# Nanobody design against a Cyanobium cAMP-binding protein

The target was a cAMP-binding protein from an unclassified Cyanobium, possibly a single domain of it.

Target sequence: MRMLSHNGSIQEFEPGAAIFRAGEQGDCMYGVLEGNVRLAWADGSEAEQLGAGRCFGQGALVQPDHRRYGTATATEPTKLIVMRREGMLFAIEQLPMFALQLLESTERRLQHLRELVA

Starting nanobody, numbered sequentially: QVQLQESGGGLVQAGGSLRLSCAASGRTISNYLMGWFRQAPGKEREFVATISKSGDSTYYTDSVKGRFTISRDNAKNTVYLQMNSLKPDDTAVYYCAAQTVRGGFFEYREAYGYWGQGTQVTVSS

Folding the sequences together gives this model.
């Protein structure tokens, strides 16, 4: 187990612990409650830093191969809430601001990728 | 302001059933996503179940799926939790809550701004 503790849908990680690695199969996404997560591409380069209130890992729930695109690592003591596909769909349907947050996150990441390849 | 009052807790043998009620006053709960949480001695308060404003959609933590059923009656301003096939591990104080913070983290207790005082459920062998 890569995490420090598991209490219901909340998972805690020590600094340096991997939440998931590029190429792994995934069945959940995460919301950051406390701490910070570093996302890196498969080549190890940094994609994003995510603090409290941010979400990540949804790609494994929407892509047909359910694969993690990158590696997520806790950079400090980090508390995450776990959402499996059923929970994500419930949140999208019943809490529309969540859906907007996912769209904004995707748009922000796309703009960042455009800047990197320019 | 929404005031919430839980009832229906008690002592029950393993395998038994209980039905919890959460009566709301002050405002109608028809505009709130409602949830149940529980807290066992020495543990943090944990998510159990939530129900949409209309009552048409529900979500449960894995440990209670198939055994617990959340429901609501907006005309009576009340939320229910039917608990079947109870286990000693279900022993806890059960809390009713109304979501006040918009967002996707409906399993996190800080998404809820109105709470009841709790009702004790004890499951014995």
């Amino acid at each position: 187990m890569r995490m420090l503790s598991h209490n219901g849908s909340i998972q805690e990680f020590e600094p340096g612990a991997a939440i998931f690695r590029a190429g792994e199969q995934g069945d959940c996404m995460y919301g950051v409650l406390e701490g910070n997560v570093r996302l890196a591409w498969a080549d190890g380069s940094e994609a994003e830093q995510l603090g409290a209130g941010r979400c990540f890992g949804q790609g494994a729930l929407v892509q047909p191969d359910h694969r993690r695109y990158g590696t997520a690592t806790a950079t400090e003591p980090t508390k995450l809430i776990v959402m499996r596909r059923e929970g994500m769909l419930f949140a999208i349907e019943q809490l529309p601001m969540f859906a907007l947050q996912l769209l904004e996150s995707t748009e922000r990441r796309l703009q960042h990728l455009r800047e990197l390849v320019a | 302001q929404v005031q919430l009052q839980e009832s229906g807790g008690g002592l029950v043998q393993a395998g038994g059933s209980l039905r919890l009620s959460c009566a709301a006053s002050g405002r109608t709960i028809s505009n709130y996503l409602m949830g149940w949480f529980r807290q066992a001695p020495g543990k943090e308060r944990e998510f159990v179940a939530t129900i949409s404003k209309s009552g048409d959609s529900t979500y449960y933590t894995d440990s209670v799926k198939g055994r617990f059923t959340i429901s609501r009656d907006n005309a009576k301003n009340t939320v229910y939790l039917q608990m079947n096939s109870l286990k000693p591990d279900d022993t806890a104080v059960y809390y009713c809550a109304a979501q006040t913070v918009r967002g996707g983290f409906f399993e996190y207790r800080e998404a809820y701004g109105y709470w009841g005082q709790g009702t004790q459920v004890t499951v014995s062998s």

All structures and binding effects here were computed, and none were measured.

## Step 1

Three binder swaps came together: threonine 58 to proline, tyrosine 59 to leucine and phenylalanine 106 to tyrosine. Thr58 had grazed target Phe90, Tyr59 had rested on target Glu86, Gly87 and Phe90, and Phe106 on target Gly87, Phe90, Ala91 and Leu95.

The variant was predicted to grip far less firmly than the starting design, and had no reliable pose. Proline may have distorted CDR2, leucine offered no flat ring, and tyrosine brought a hydroxyl to a greasy patch. Any of these could have been responsible.

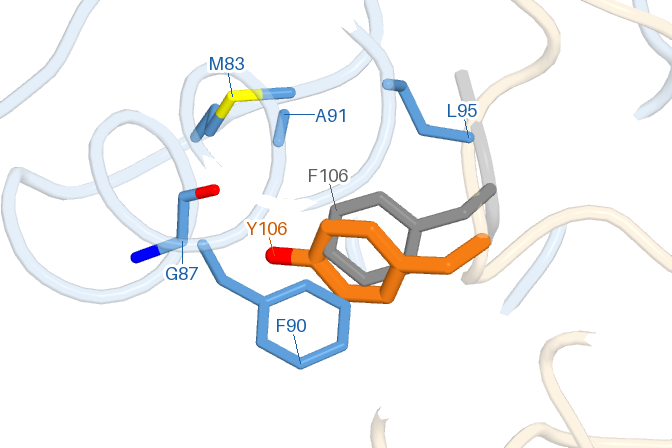
Phenylalanine 106 to tyrosine, with the old side chain gray, the new one orange, and target Met83, Gly87, Phe90, Ala91 and Leu95 blue. Throughout, dashed lines are the polar contacts of just the one model drawn; the text goes by what most predictions agree on, which may be fewer bonds.

## Step 2

Glycine 103 to tyrosine and glutamate 107 to lysine altered CDR3. Gly103 had brushed target Leu95 and Phe98, while Glu107 had hydrogen-bonded to target Ser9.

Carrying both, the binder was expected to attach less firmly than the current lead, still the starting design. Tyr103 only skimmed target Leu95, Phe98 and Gln101. Lys107 lay against target Ser9 and Ile81 and hydrogen-bonded to the Val82 backbone. The charge reversal or a less flexible loop may have outweighed these contacts.

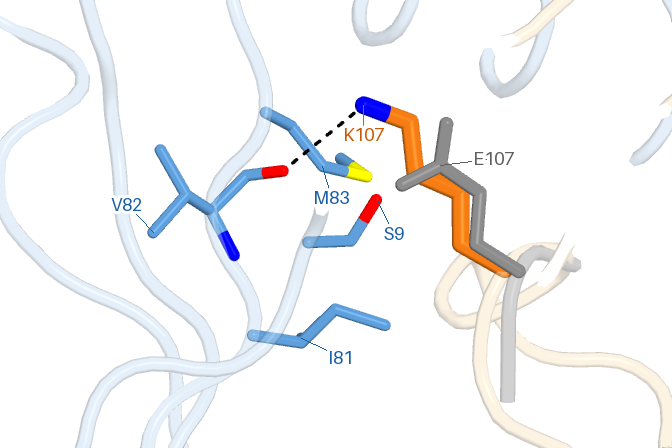
Glutamate 107 to lysine beside target Ser9, Ile81, Val82 and Met83.

## Step 3

Leucine 33 to isoleucine, in CDR1, accompanied tyrosine 59 to lysine. Leu33 had touched target Phe90 and Leu95, and Tyr59 had covered target Glu86, Gly87 and Phe90.

With these swaps, the modelled binder appeared to bind far less tightly, and its placement was uncertain. Both variants lacking Tyr59 had fared badly, suggesting that its ring mattered, though neither tested it alone.

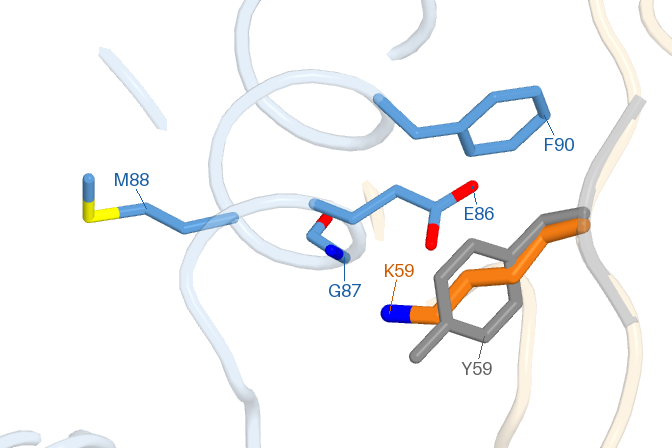
Tyrosine 59 to lysine, laid onto the earlier design's pose, near target Glu86, Gly87 and Phe90.

## Step 4

Serine 57 to isoleucine was paired with glycine 104 to isoleucine. Ser57 had sat against target Phe90, and Gly104 had lightly touched target Met83, Ala91, Leu95 and Phe98.

With both installed, the binder was predicted to be far inferior, and no dependable pose emerged. Even in hydrophobic surroundings, branched side chains may have been too bulky for these positions.

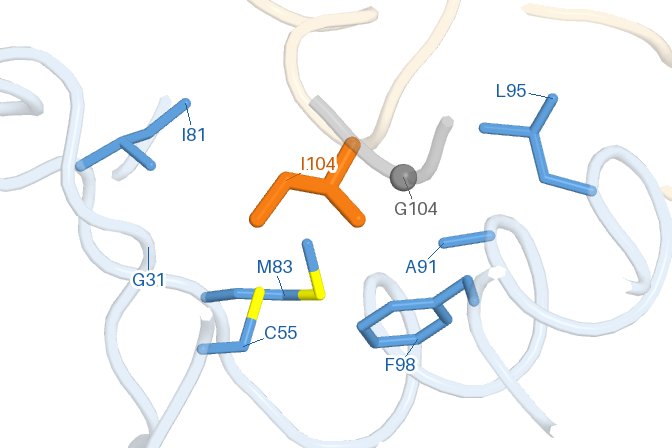
Glycine 104 to isoleucine among target Met83, Ala91, Leu95 and Phe98.

## Step 5

The swaps were phenylalanine 105 to tryptophan, glutamate 107 to tyrosine and tyrosine 108 to arginine. Phe105 had contacted target Gly31, Leu33, Cys55 and Ile81. Glu107 had bonded to target Ser9, and Tyr108 had leaned on target Ile10 and Leu33.

This variant was expected to bind far more weakly and could not be placed with confidence. Tryptophan may have overfilled its site, or arginine's charge may have suited the nonpolar surface poorly.

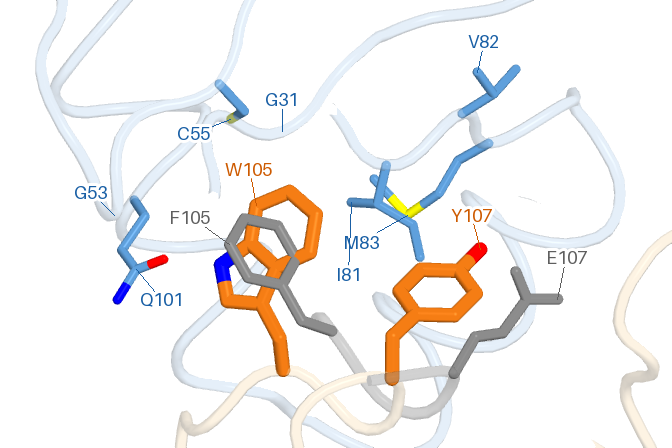
Phenylalanine 105 to tryptophan and glutamate 107 to tyrosine near target Gly31, Cys55, Ile81 and Met83.

## Step 6

Tyrosine 108 to tryptophan enlarged the binder ring that had lain on target Ile10 and Leu33.

The swap yielded a binder predicted to grip more firmly, and it became the current lead. Trp108 kept only target Leu33, while binder Phe105 gained target Met83 and lost Leu33 and Cys55. A larger ring plausibly suited this nonpolar spot, but the contacts did not clearly explain the gain.

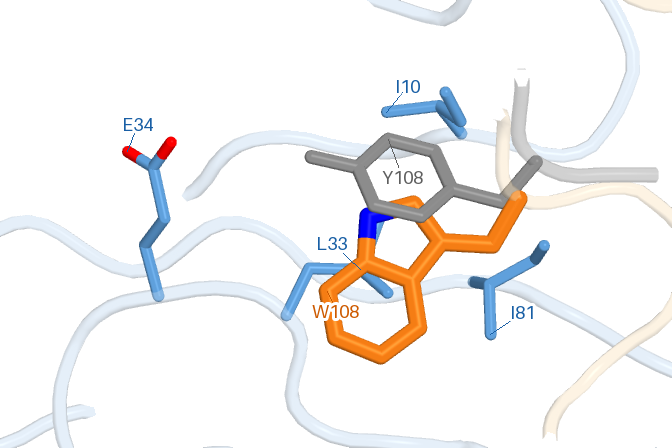
Tyrosine 108 to tryptophan beside target Ile10, Leu33 and Ile81.

## Step 7

Phenylalanine 106 to valine came with glutamate 107 to methionine. Phe106 had spanned target Gly87, Phe90, Ala91 and Leu95, and Glu107 had bonded to target Ser9.

Carrying the pair, the binder was predicted to attach far less firmly. Val106 reached only target Phe90 and Leu95, and Met107 settled on target Ile81 and Met83. Reduced helix coverage and the lost hydrogen bond may have mattered in this design.

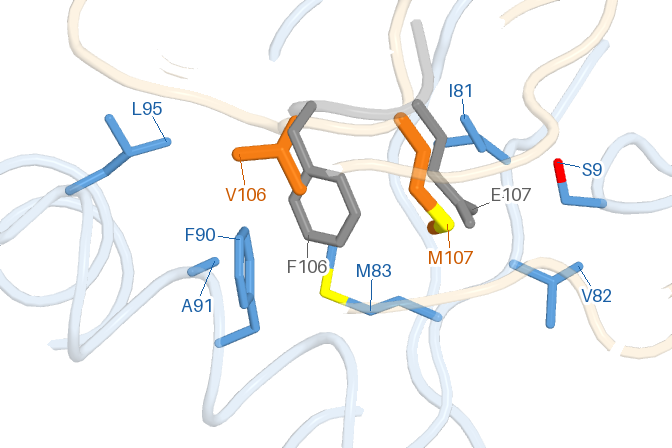
Phenylalanine 106 to valine and glutamate 107 to methionine near target Ser9, Ile81, Met83, Phe90 and Leu95.

## Step 8

Serine 52 to threonine added a methyl group to a CDR2 residue that had sat against target Gln94.

With this swap alone, the modelled binder appeared to bind far less tightly and lacked a trustworthy pose. There was probably little room for a branch, either against the target or within the loop.

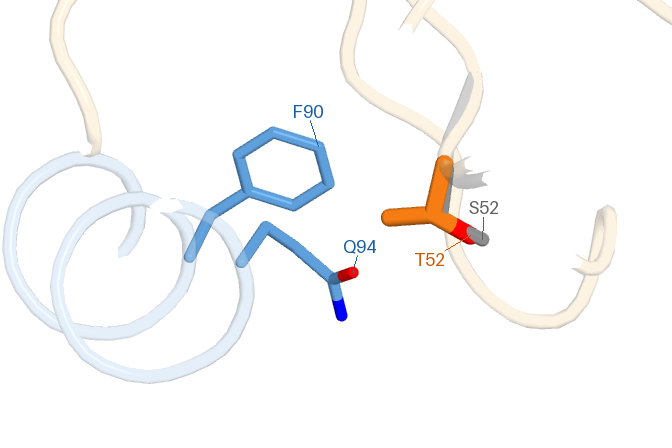
Serine 52 to threonine, laid onto the earlier design's pose, near target Phe90 and Gln94.

## Step 9

Serine 57 to glycine was combined with glycine 103 to alanine. Ser57 had touched target Phe90, and Gly103 had grazed target Met97, Phe98 and Gln101.

With these installed, the binder was predicted to be far inferior, with an unresolved pose. Both variants replacing Ser57 had done poorly, hinting that serine fitted there, although each carried another swap.

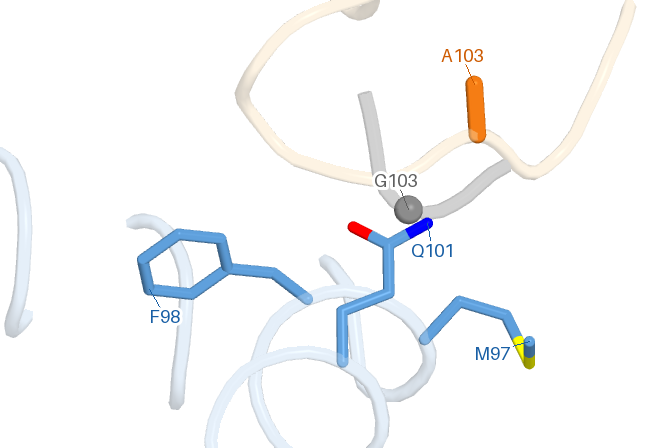
Glycine 103 to alanine near target Met97, Phe98 and Gln101.

## Step 10

Glutamine 99 to leucine came with tryptophan 108 to tyrosine, which restored the original ring. In the current lead, Gln99 had only brushed target Leu95, and Trp108 had rested on target Leu33.

This variant was expected to bind more tightly and became the current lead. Leu99 packed against target Leu95, Tyr108 covered target Ile10, Leu33 and Ile81, and binder Phe106 gained target Met83. Leu99 was now the only difference from the start, so it accounted for the gain over that design, probably by matching one hydrophobic side chain with another.

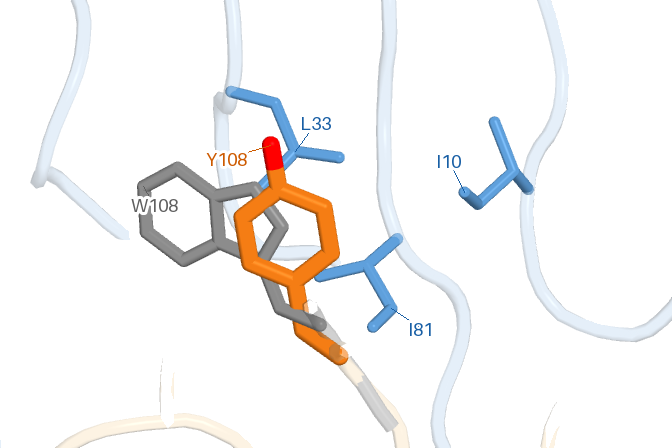
Tryptophan 108 to tyrosine beside target Ile10, Leu33 and Ile81.

## Step 11

The swaps were threonine 58 to alanine, valine 101 to lysine and glycine 103 to threonine. Thr58 had skimmed target Phe90, Val101 had made no lasting contact, and Gly103 had brushed target Met97, Phe98 and Gln101.

They yielded a binder predicted to grip more firmly, and all three were carried forward. Ala58 still grazed target Phe90, Lys101 found no steady partner, Thr103 lightly touched target Leu95, and binder Arg102 lost target Met97. These contacts explained little, and no single swap could be credited.

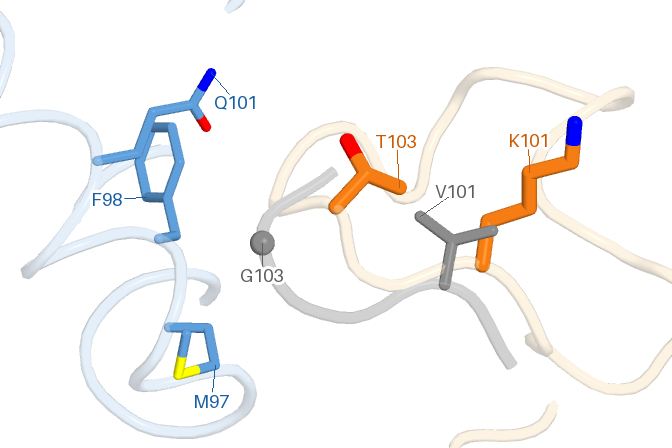
Glycine 103 to threonine and valine 101 to lysine, with target Met97, Phe98 and Gln101.

## Step 12

Aspartate 56 to glycine removed a CDR2 charge that had no steady target partner.

Carrying it, the binder was predicted to attach about as firmly, so the current lead stayed. Gly56 also made no lasting contact, which probably explained the tolerance.

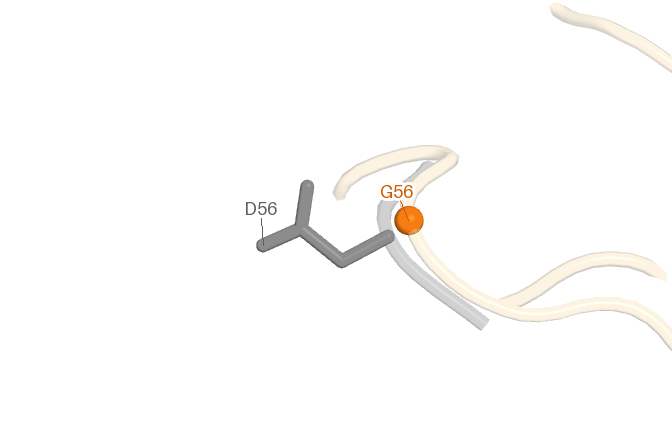
Aspartate 56 to glycine, with no target residue close enough to draw.

## Step 13

Aspartate 56 to glycine returned with glutamate 107 to methionine and glutamate 110 to glycine. Of the three, only Glu107 had held steady contact, touching and hydrogen-bonding to target Ser9.

With these swaps, the modelled binder appeared to bind about as tightly, and none was kept. Met107 lay on target Asn7, Gly8 and Met83, while both glycines stayed free. Binder Asp62 lost its salt bridge to target Arg84, binder Leu33 lost target Phe90, and binder Phe105 lost target Phe98. Methionine's packing may have offset the losses.

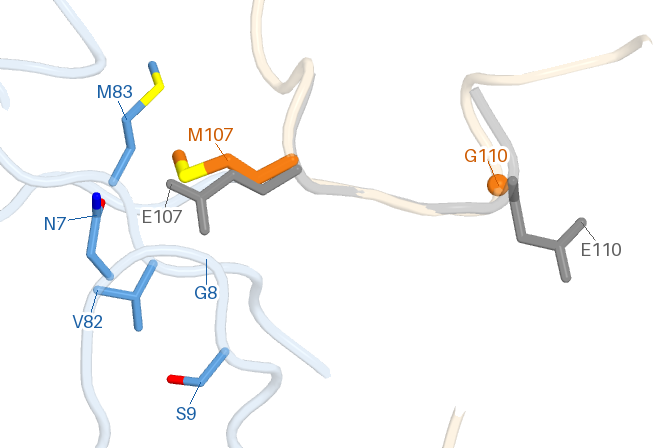
Glutamate 107 to methionine and glutamate 110 to glycine, with target Asn7, Gly8, Ser9 and Met83.

## Step 14

Aspartate 56 to glycine joined phenylalanine 106 to valine and glutamate 107 to methionine. Asp56 had been free, Glu107 had bonded to target Ser9, and Phe106 had covered target Met83, Gly87, Phe90, Ala91 and Leu95.

With all three installed, the binder was predicted to be roughly equivalent, and the current lead stayed. Val106 touched only target Phe90, Met107 met target Ile81 and Met83, and binder Phe105 lost target Phe98. The same CDR3 pair had been very costly in step 7, so its effect apparently depended on the surrounding sequence. The contacts did not show why.

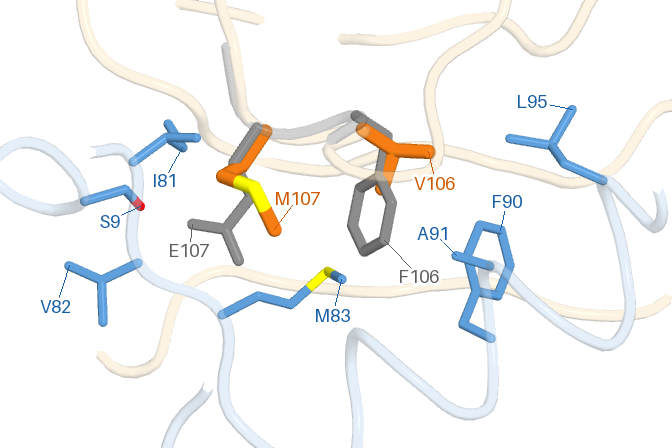
Phenylalanine 106 to valine and glutamate 107 to methionine near target Ser9, Ile81, Met83 and Phe90.

## Step 15

Threonine 28 to serine trimmed a CDR1 residue with no lasting target contact.

The variant was expected to bind about as tightly and was not adopted. Binder Leu33 lost target Phe90, but Ser28 remained unengaged, consistent with a position outside the interface.

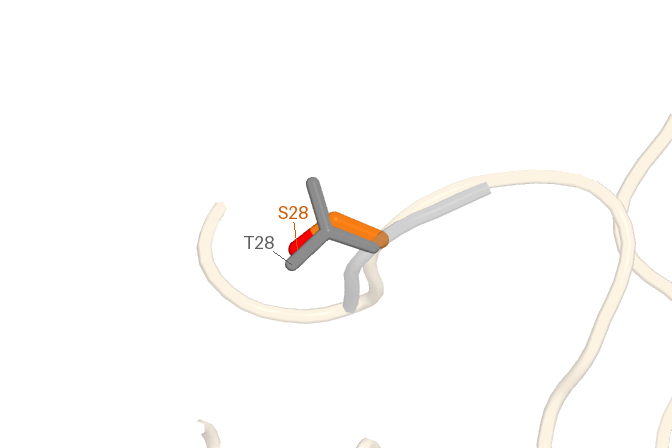
Threonine 28 to serine, with no target residue close enough to draw.

## Step 16

Phenylalanine 105 to methionine replaced a binder ring nestled among target Tyr30, Gly31, Cys55, Ile81, Met83 and Phe98.

It yielded a binder predicted to grip less firmly than the current lead. Met105 kept only target Gly31 and Ile81. A slender, flexible chain probably could not fill the site as the ring had.

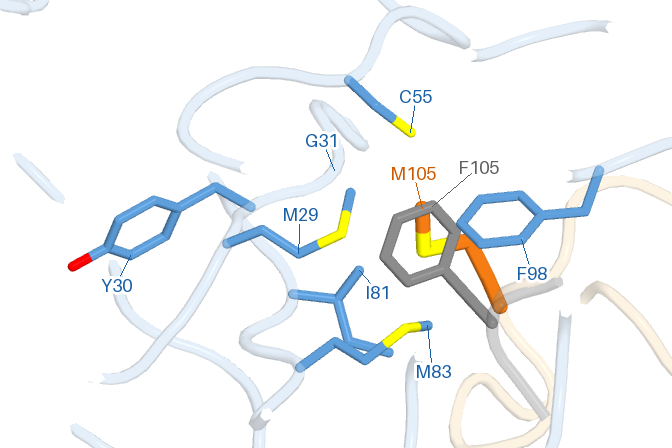
Phenylalanine 105 to methionine among target Tyr30, Gly31, Cys55, Ile81, Met83 and Phe98.

## What the target wanted

The best design came from step 11 and carried Ala58, Leu99, Lys101 and Thr103. It had a confidently modelled interface and was predicted to bind far better than the start.

Final sequence: QVQLQESGGGLVQAGGSLRLSCAASGRTISNYLMGWFRQAPGKEREFVATISKSGDSAYYTDSVKGRFTISRDNAKNTVYLQMNSLKPDDTAVYYCAALTKRTGFFEYREAYGYWGQGTQVTVSS

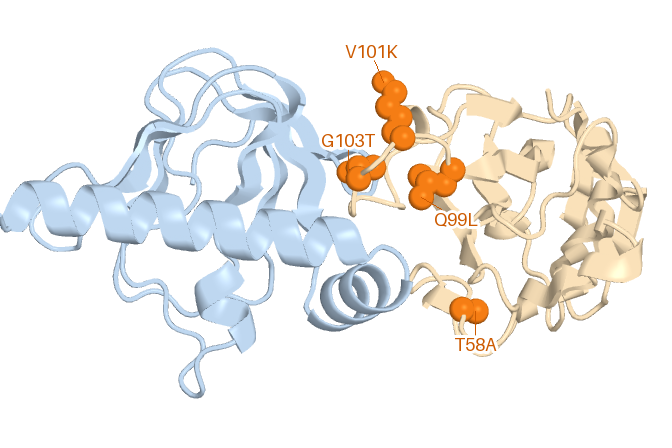
The final complex, with the target pale blue, the binder pale orange and side chains differing from the start as orange spheres.

The predictions favored hydrophobic CDR3 side chains: phenylalanine at 105 in the site around target Ile81 and Met83, leucine at 99 against target Leu95, and tyrosine or tryptophan at 108 on target Leu33. Binder Phe106 covered the helix around target Phe90, and Glu107 bonded to target Ser9, though both were replaceable in the later background.

On the same helix, the predictions favored keeping binder Leu33, Tyr59 and the small Thr50, Ser52 and Ser57, with firm evidence from a single swap only for Ser52. Binder Asp62 and Lys65 formed salt bridges with target Arg84 and Glu86, while binder positions 28 and 56 tolerated trimming.

The clearest swaps to avoid were threonine at binder position 52 and methionine at 105. Replacing Ser57 or Tyr59, or adding bulk at 104 or 105, also looked unfavorable, but only in combination with other swaps.